Variants of a minibinder against General stress protein 26

The target, General stress protein 26 from the Terrabacteria group: MPEASTVDDPSESVGLLTEKTKDVRFAMMTTIGADGEPHCRPMATTDVGPDGVLWFFTSTDSQKARDVAANPNVGLGYADPGDNLWVSVTGTAELVRDRAKVQELWSAPLKAFFPDGPEDPEVALLRVTPTKGEVWDGPSSAVGRAVAFARTLASGAQTPPGDDVKLEFPGR

The 64-residue starting binder: SEEDDEVMIEYMRVLIRLRKARQNGDSEQRIAEIEAELDRVLDEFERRGLSHEIPDLTALLGIQ

Here is the predicted structure of the unmutated complex.
Amino acid sequence: MPEASTVDDPSESVGLLTEKTKDVRFAMMTTIGADGEPHCRPMATTDVGPDGVLWFFTSTDSQKARDVAANPNVGLGYADPGDNLWVSVTGTAELVRDRAKVQELWSAPLKAFFPDGPEDPEVALLRVTPTKGEVWDGPSSAVGRAVAFARTLASGAQTPPGDDVKLEFPGR
Amino acid sequence: SEEDDEVMIEYMRVLIRLRKARQNGDSEQRIAEIEAELDRVLDEFERRGLSHEIPDLTALLGIQ
């Protein structure tokens, strides 16, 4: 197995994480219940701040909000099979009720969950601060993957079809 | 547009109702009625060119 490279400069880790997730429409978020049981659900990517902080809408009365109150550790999985891109994020989550931030990120479909709009006190955000990440990145198309695979076979498998990059966020 | 927004809101409302009906163990007939309603909304999505929004909208179910 080829060794994964590591990025340990926080600014570079943020840049790479942001670049690789900006076009992936959703993540699978794993939260940990008070009894240690993992709970996983799809979450729409709402925003990625310049510091790599990830924002997601939630109801204050949700399982994930209860989980985060008991255990702030979360996982996020992003996958884009068409582009052969896979991202794992480990981080800590905080429930945020800031009305200005809710208003900033608000979108029309959320009205189905919150008929009273962004001022509804049940509207909240999860702010996820990444502490570790890993990116698996390869050729961005089926044709490109086929060409890269064929070149690997011809070369005697000297080069893996994609990169495996670990992201570190020292001081977090 | 405002009209597109309303269609997306309706889609989400139907999905929420379907999820709740399944969780509550509603009858097969009731669930089929909601699924038929979903089909009609999905036809409207295709007509308006909104089908590309479906993965993001579906992921909003994780809000609850």

Binder helix 1 lies against a helical stretch of the target, Ala108 to Phe113. Binder helix 3 crosses target strands bearing Phe26, Ala44 and Phe57, beside a loop holding Arg25. All structures and binding effects here are computed, not measured. Each candidate is compared with its parent, the best design so far.

Problem: Which binds more tightly, the starting parent or a candidate with Glu53 to Gln, Gly62 to Tyr and Ile63 to Tyr?

Solution: The parent is predicted to. In its helix 3, Glu53 forms a salt bridge with target Arg25, Gly62 hydrogen-bonds through its backbone to target Lys64, and Ile63 nestles among target Phe57, Thr58, Phe113 and Phe114. The candidate cannot be placed reliably, and no single mutation can be blamed.

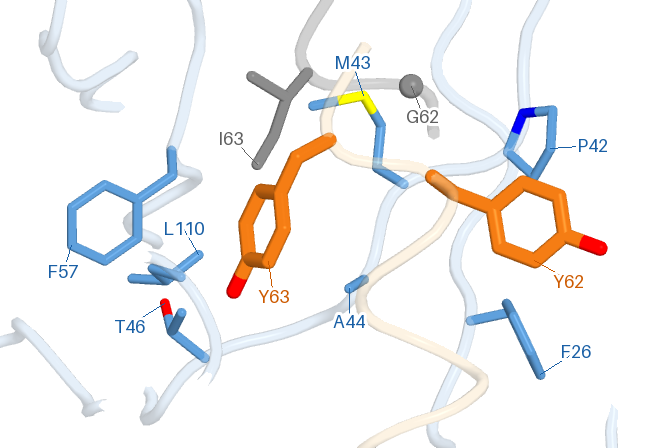
Ile63 to Tyr and Gly62 to Tyr, old side chains gray and new orange, with target residues including Phe26, Pro42 and Phe57 in blue. Throughout, dashed lines are the polar contacts of just the one model drawn; the description keeps to bonds found in a majority of the models.

Problem: How does Ile16 to Met, in helix 1, affect the binder?

Solution: It probably underperforms the parent. Ile16 rests on target Ala112 and Phe113, whereas the candidate's placement is uncertain. A compact, branched side chain may suit this patch better.

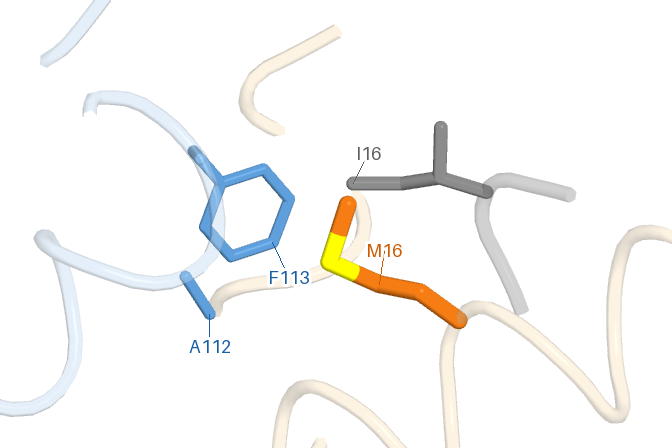
Ile16 to Met beside target Ala112 and Phe113.

Problem: Do Arg13 to Val, Ala59 to Glu and Ile63 to His improve binding?

Solution: No, predicted binding is far worse, with no dependable pose. The parent's Arg13 touches target Ala112, and its Ala59 fits against target Phe26, Pro42 and Ala44. Larger or more polar groups at binder positions 59 and 63 may suit their nonpolar surroundings poorly.

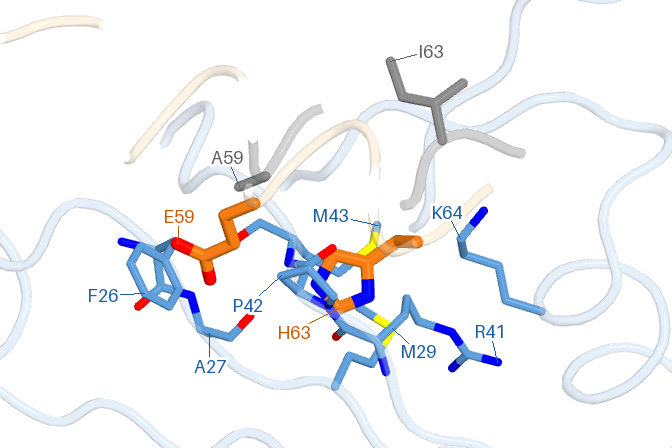
Ile63 to His and Ala59 to Glu, overlaid on the parent's pose near target Phe26, Pro42 and Lys64.

Problem: How should Ile16 to Lys rank against the parent?

Solution: Below it, by prediction. No reliable pose emerges, but a long, charged side chain seems a poor substitute for isoleucine against target Ala112 and Phe113.

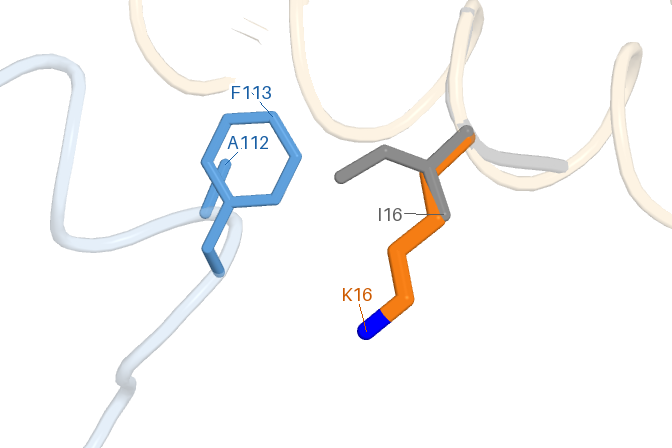
Ile16 to Lys, overlaid on the parent's pose near target Ala112 and Phe113.

Problem: Would adopting Leu61 to Met improve the binder?

Solution: Yes, an improvement is predicted. Leu61, in helix 3, only grazes target Phe113, while methionine packs against the ring, plausibly through its longer, more flexible reach. This candidate becomes the parent.

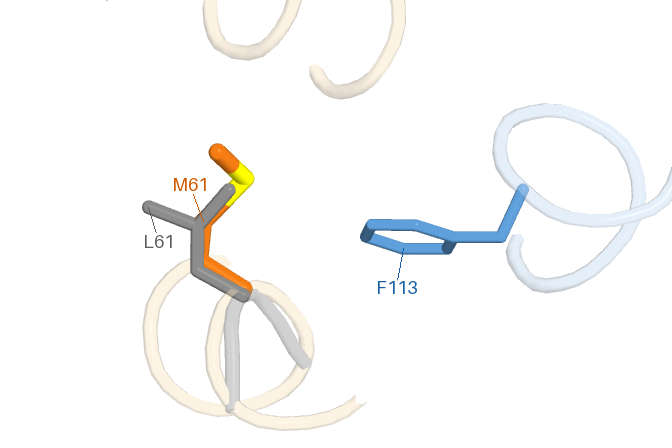
Leu61 to Met beside target Phe113.

Problem: Do Glu53 to Trp, Leu57 to Val and Leu60 to Val enhance affinity?

Solution: No, predicted affinity is greatly diminished and the pose is uncertain. In this parent, Glu53 has no stable contact, while Leu57 meets target Pro109 and Leu60 meets target Phe113. Valines may fall short of both, and they favor helices less.

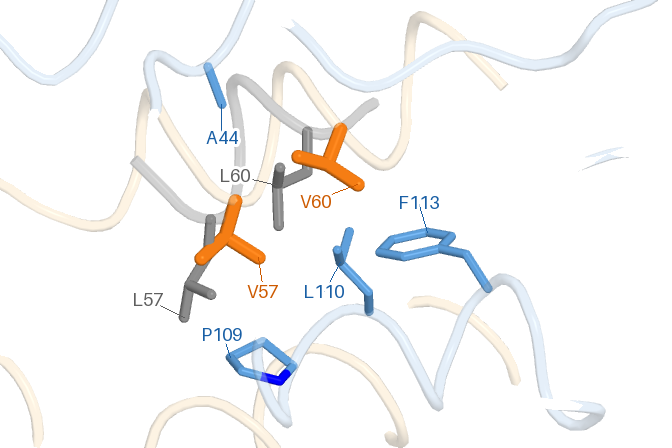
Leu60 to Val and Leu57 to Val near target Ala44, Pro109, Leu110 and Phe113.

Problem: Which binds more tightly, the parent or the Asp56 to Tyr candidate?

Solution: The candidate is predicted to, and it becomes the parent. This helix 3 position gives up its salt bridge with target Arg25 but still packs there, adding contact with target Ala44 and a hydrogen bond to target Ser107. The ring's broader coverage apparently outweighs the lost charge pair.

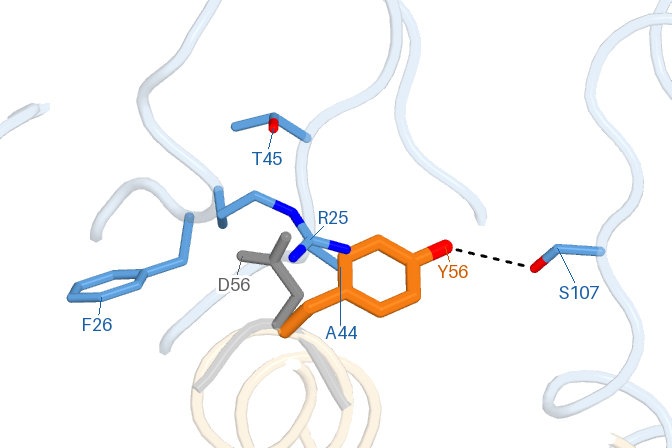
Asp56 to Tyr near target Arg25, Ala44 and Ser107.

Problem: How do Ile9 to Leu, Tyr56 to Glu and Leu60 to Ile affect the binder?

Solution: The candidate probably underperforms by a wide margin. The parent's Ile9 touches target Ala108, and its Leu60 spans target Ala44 and Phe113. Reshaping both while removing the Tyr56 ring may loosen the fit, though no trustworthy pose confirms this.

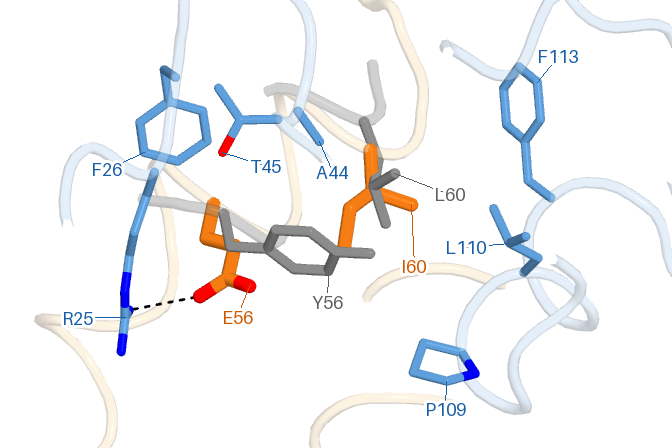
Leu60 to Ile and Tyr56 to Glu near target Arg25, Ala44 and Phe113.

Problem: Does Ile63 to Phe improve binding?

Solution: No, modelled binding is far worse. Phenylalanine reaches the same aromatic cluster, but the backbone hydrogen bond with target Ser59 disappears, and binder Leu60, Met61 and Gln64 all lose target Phe113. A ring seems too bulky here, consistent with the candidates carrying tyrosine and histidine.

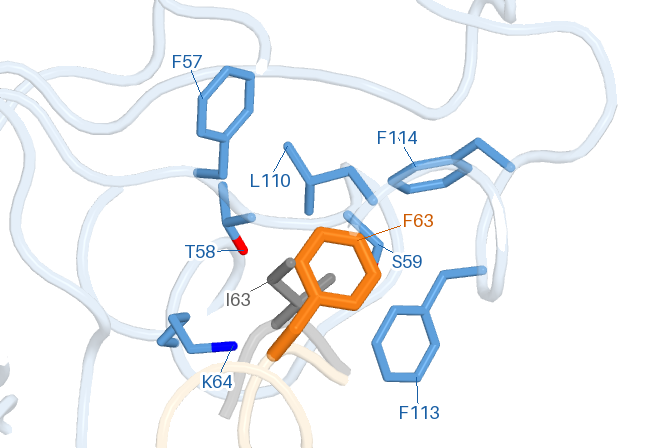
Ile63 to Phe among target Phe57, Ser59, Phe113 and Phe114.

Problem: How should Gly62 to Trp rank against the parent?

Solution: About level in the prediction, so glycine stays. Tryptophan keeps the backbone bond to target Lys64 and adds packing on target Arg41 and Pro42. Meanwhile, binder Ala59 trades target Phe26 for Pro42, and binder Gln64 leaves target Phe113. Gains and losses may cancel.

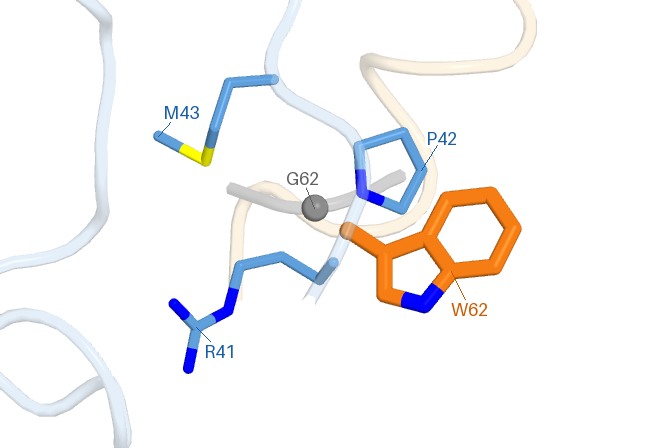
Gly62 to Trp beside target Arg41, Pro42 and Met43.

Problem: Would adopting Asp5 to Val improve the binder?

Solution: No, a large setback is predicted. Asp5 rests against target Ala108, which valine merely brushes. Binder Met8 and Ile9 lose target Pro109 and Ala108 respectively, and binder Tyr56 loses its hydrogen bond. Valine may disturb how the start of helix 1 sits.

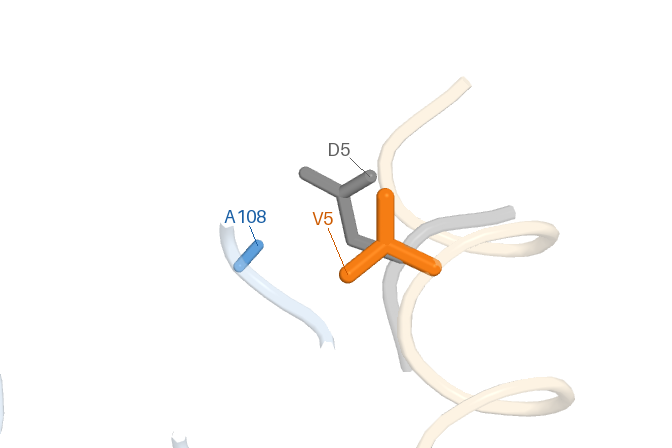
Asp5 to Val beside target Ala108.

Problem: Does Ile16 to Tyr enhance affinity?

Solution: No, computed affinity falls sharply. Tyrosine fails to keep isoleucine's contacts with target Ala112 and Phe113, and binder Leu60 also loses that phenylalanine. Like methionine and lysine, tyrosine may be too long for this spot.

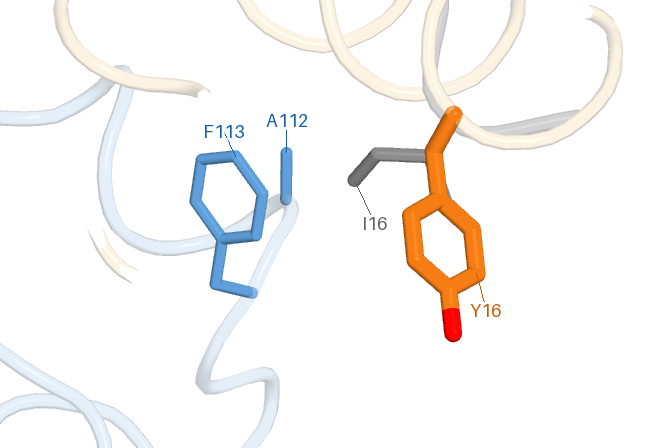
Ile16 to Tyr near target Ala112 and Phe113.

Problem: Which binds more tightly, the parent or the His52 to Tyr candidate?

Solution: Neither; they are predicted to be equivalent, and the parent stays. His52 only skims target Arg25, and tyrosine finds no lasting partner, suggesting that this helix 3 position is peripheral. Binder Tyr56 loses its bond to target Ser107 at no evident cost.

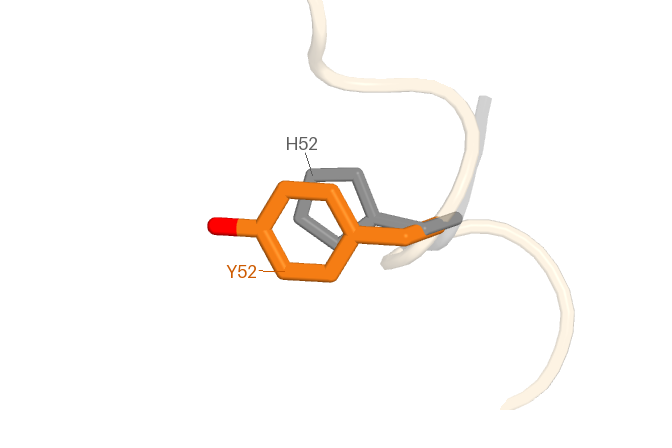
His52 to Tyr, with no target residue close enough to draw.

Problem: How do Asp5 to Ser, Tyr56 to Phe and Leu57 to Ala affect the binder?

Solution: The candidate probably underperforms the parent. Binder Phe56 retains the ring's packing but cannot hydrogen-bond to target Ser107, and binder Ala57 no longer reaches target Pro109. Helix 1 contacts also shift: position 5 moves from target Ala108 to Pro109, and Ile16 loses target Ala112. The mutations' effects cannot be separated.

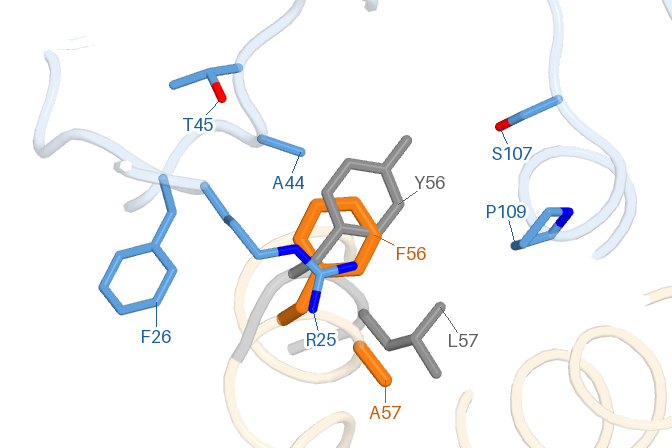
Tyr56 to Phe and Leu57 to Ala near target Arg25, Ala44, Ser107 and Pro109.

Problem: Do Met12 to Leu, Arg13 to Gln and Thr58 to Ile improve binding?

Solution: Yes, predicted binding improves, and all three pass into the new parent. In helix 1, Leu12 keeps target Ala112 and Phe113 and adds Pro109, while Gln13 stays on target Ala112. In helix 3, Ile58 gains only a glancing contact with target Pro42. Binder Ile9 gains target Ala112, although binder Met8 loses target Pro109 and binder Tyr56 its hydrogen bond. Snugger helix 1 packing is plausible, but no mutation earns the credit alone.

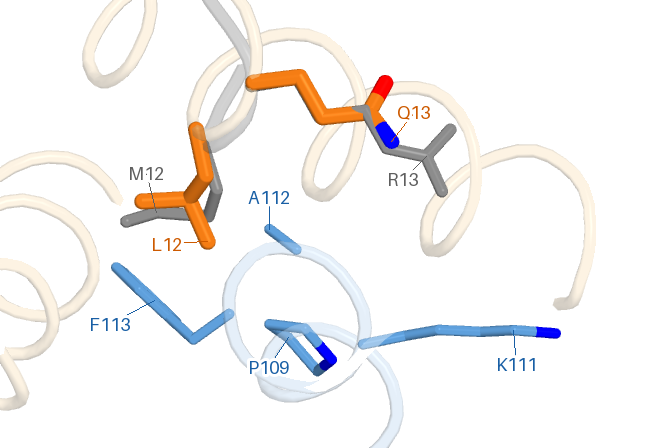
Met12 to Leu and Arg13 to Gln near target Pro109, Ala112 and Phe113.

Problem: How should a candidate with Tyr11 to Phe, Ile16 to Lys and Met61 to Pro rank?

Solution: Far below the parent in the prediction, and without a reliable pose. Binder Tyr11 makes no consistent target contact, and Lys16 is already unfavorable alone. Proline may distort helix 3 as well as removing methionine's contact with target Phe113.

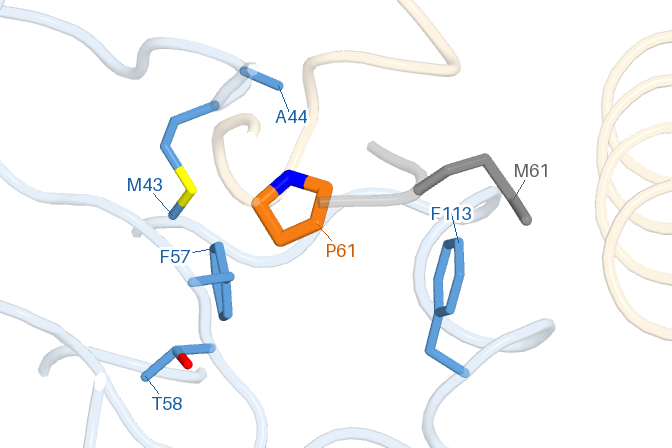
Met61 to Pro, overlaid on the parent's pose near target Ala44, Phe57 and Phe113.

Problem: Does Tyr56 to Trp enhance affinity?

Solution: No, expected affinity is comparable, so tyrosine stays. Tryptophan keeps target Arg25 and Ala44 and adds Pro109, which binder Met8 also regains. The extra contacts bring no clear benefit, so either ring may suffice.

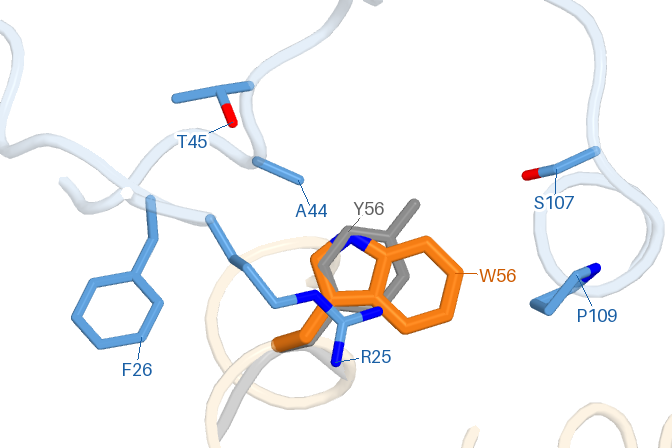
Tyr56 to Trp near target Arg25, Ala44 and Pro109.

The best design overall, predicted to bind far better than the start, carries Met12 to Leu, Arg13 to Gln, Asp56 to Tyr, Thr58 to Ile and Leu61 to Met: SEEDDEVMIEYLQVLIRLRKARQNGDSEQRIAEIEAELDRVLDEFERRGLSHEIPYLIALMGIQ

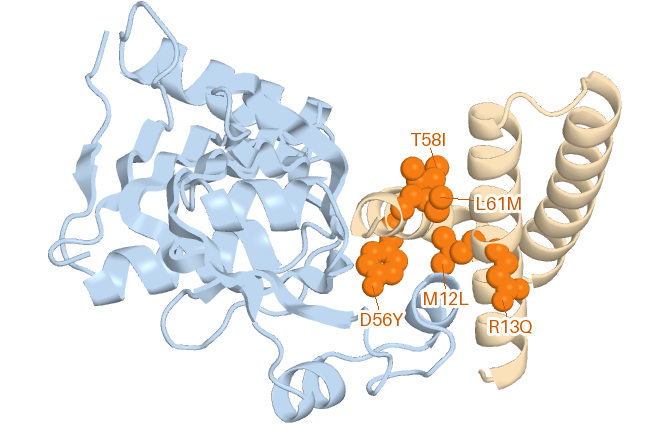
The final complex, with the target pale blue, the binder pale orange and side chains that differ from the start as orange spheres.

The predictions favor a binder that surrounds target Phe113 with well-fitted nonpolar side chains: Leu12 and Ile16 from helix 1, and Leu60, Met61 and Ile63 from helix 3. They also favor tyrosine or tryptophan at binder position 56, covering target Arg25 and Ala44, while the hydrogen bond to target Ser107 appears dispensable. The best design keeps Asp5 against target Ala108, Leu57 against target Pro109, a small Ala59 against the strands, and backbone hydrogen bonds to target Ser59 and Lys64.

On the binder, the predictions disfavor longer side chains at 16, rings at 63 and valine at 5. Less certainly, because the evidence comes from combined mutations, they disfavor shortening Leu57, beta-branching at 60, charge at 59 and proline at 61. Added bulk at 52 or 62 can be tolerated but brings no predicted gain.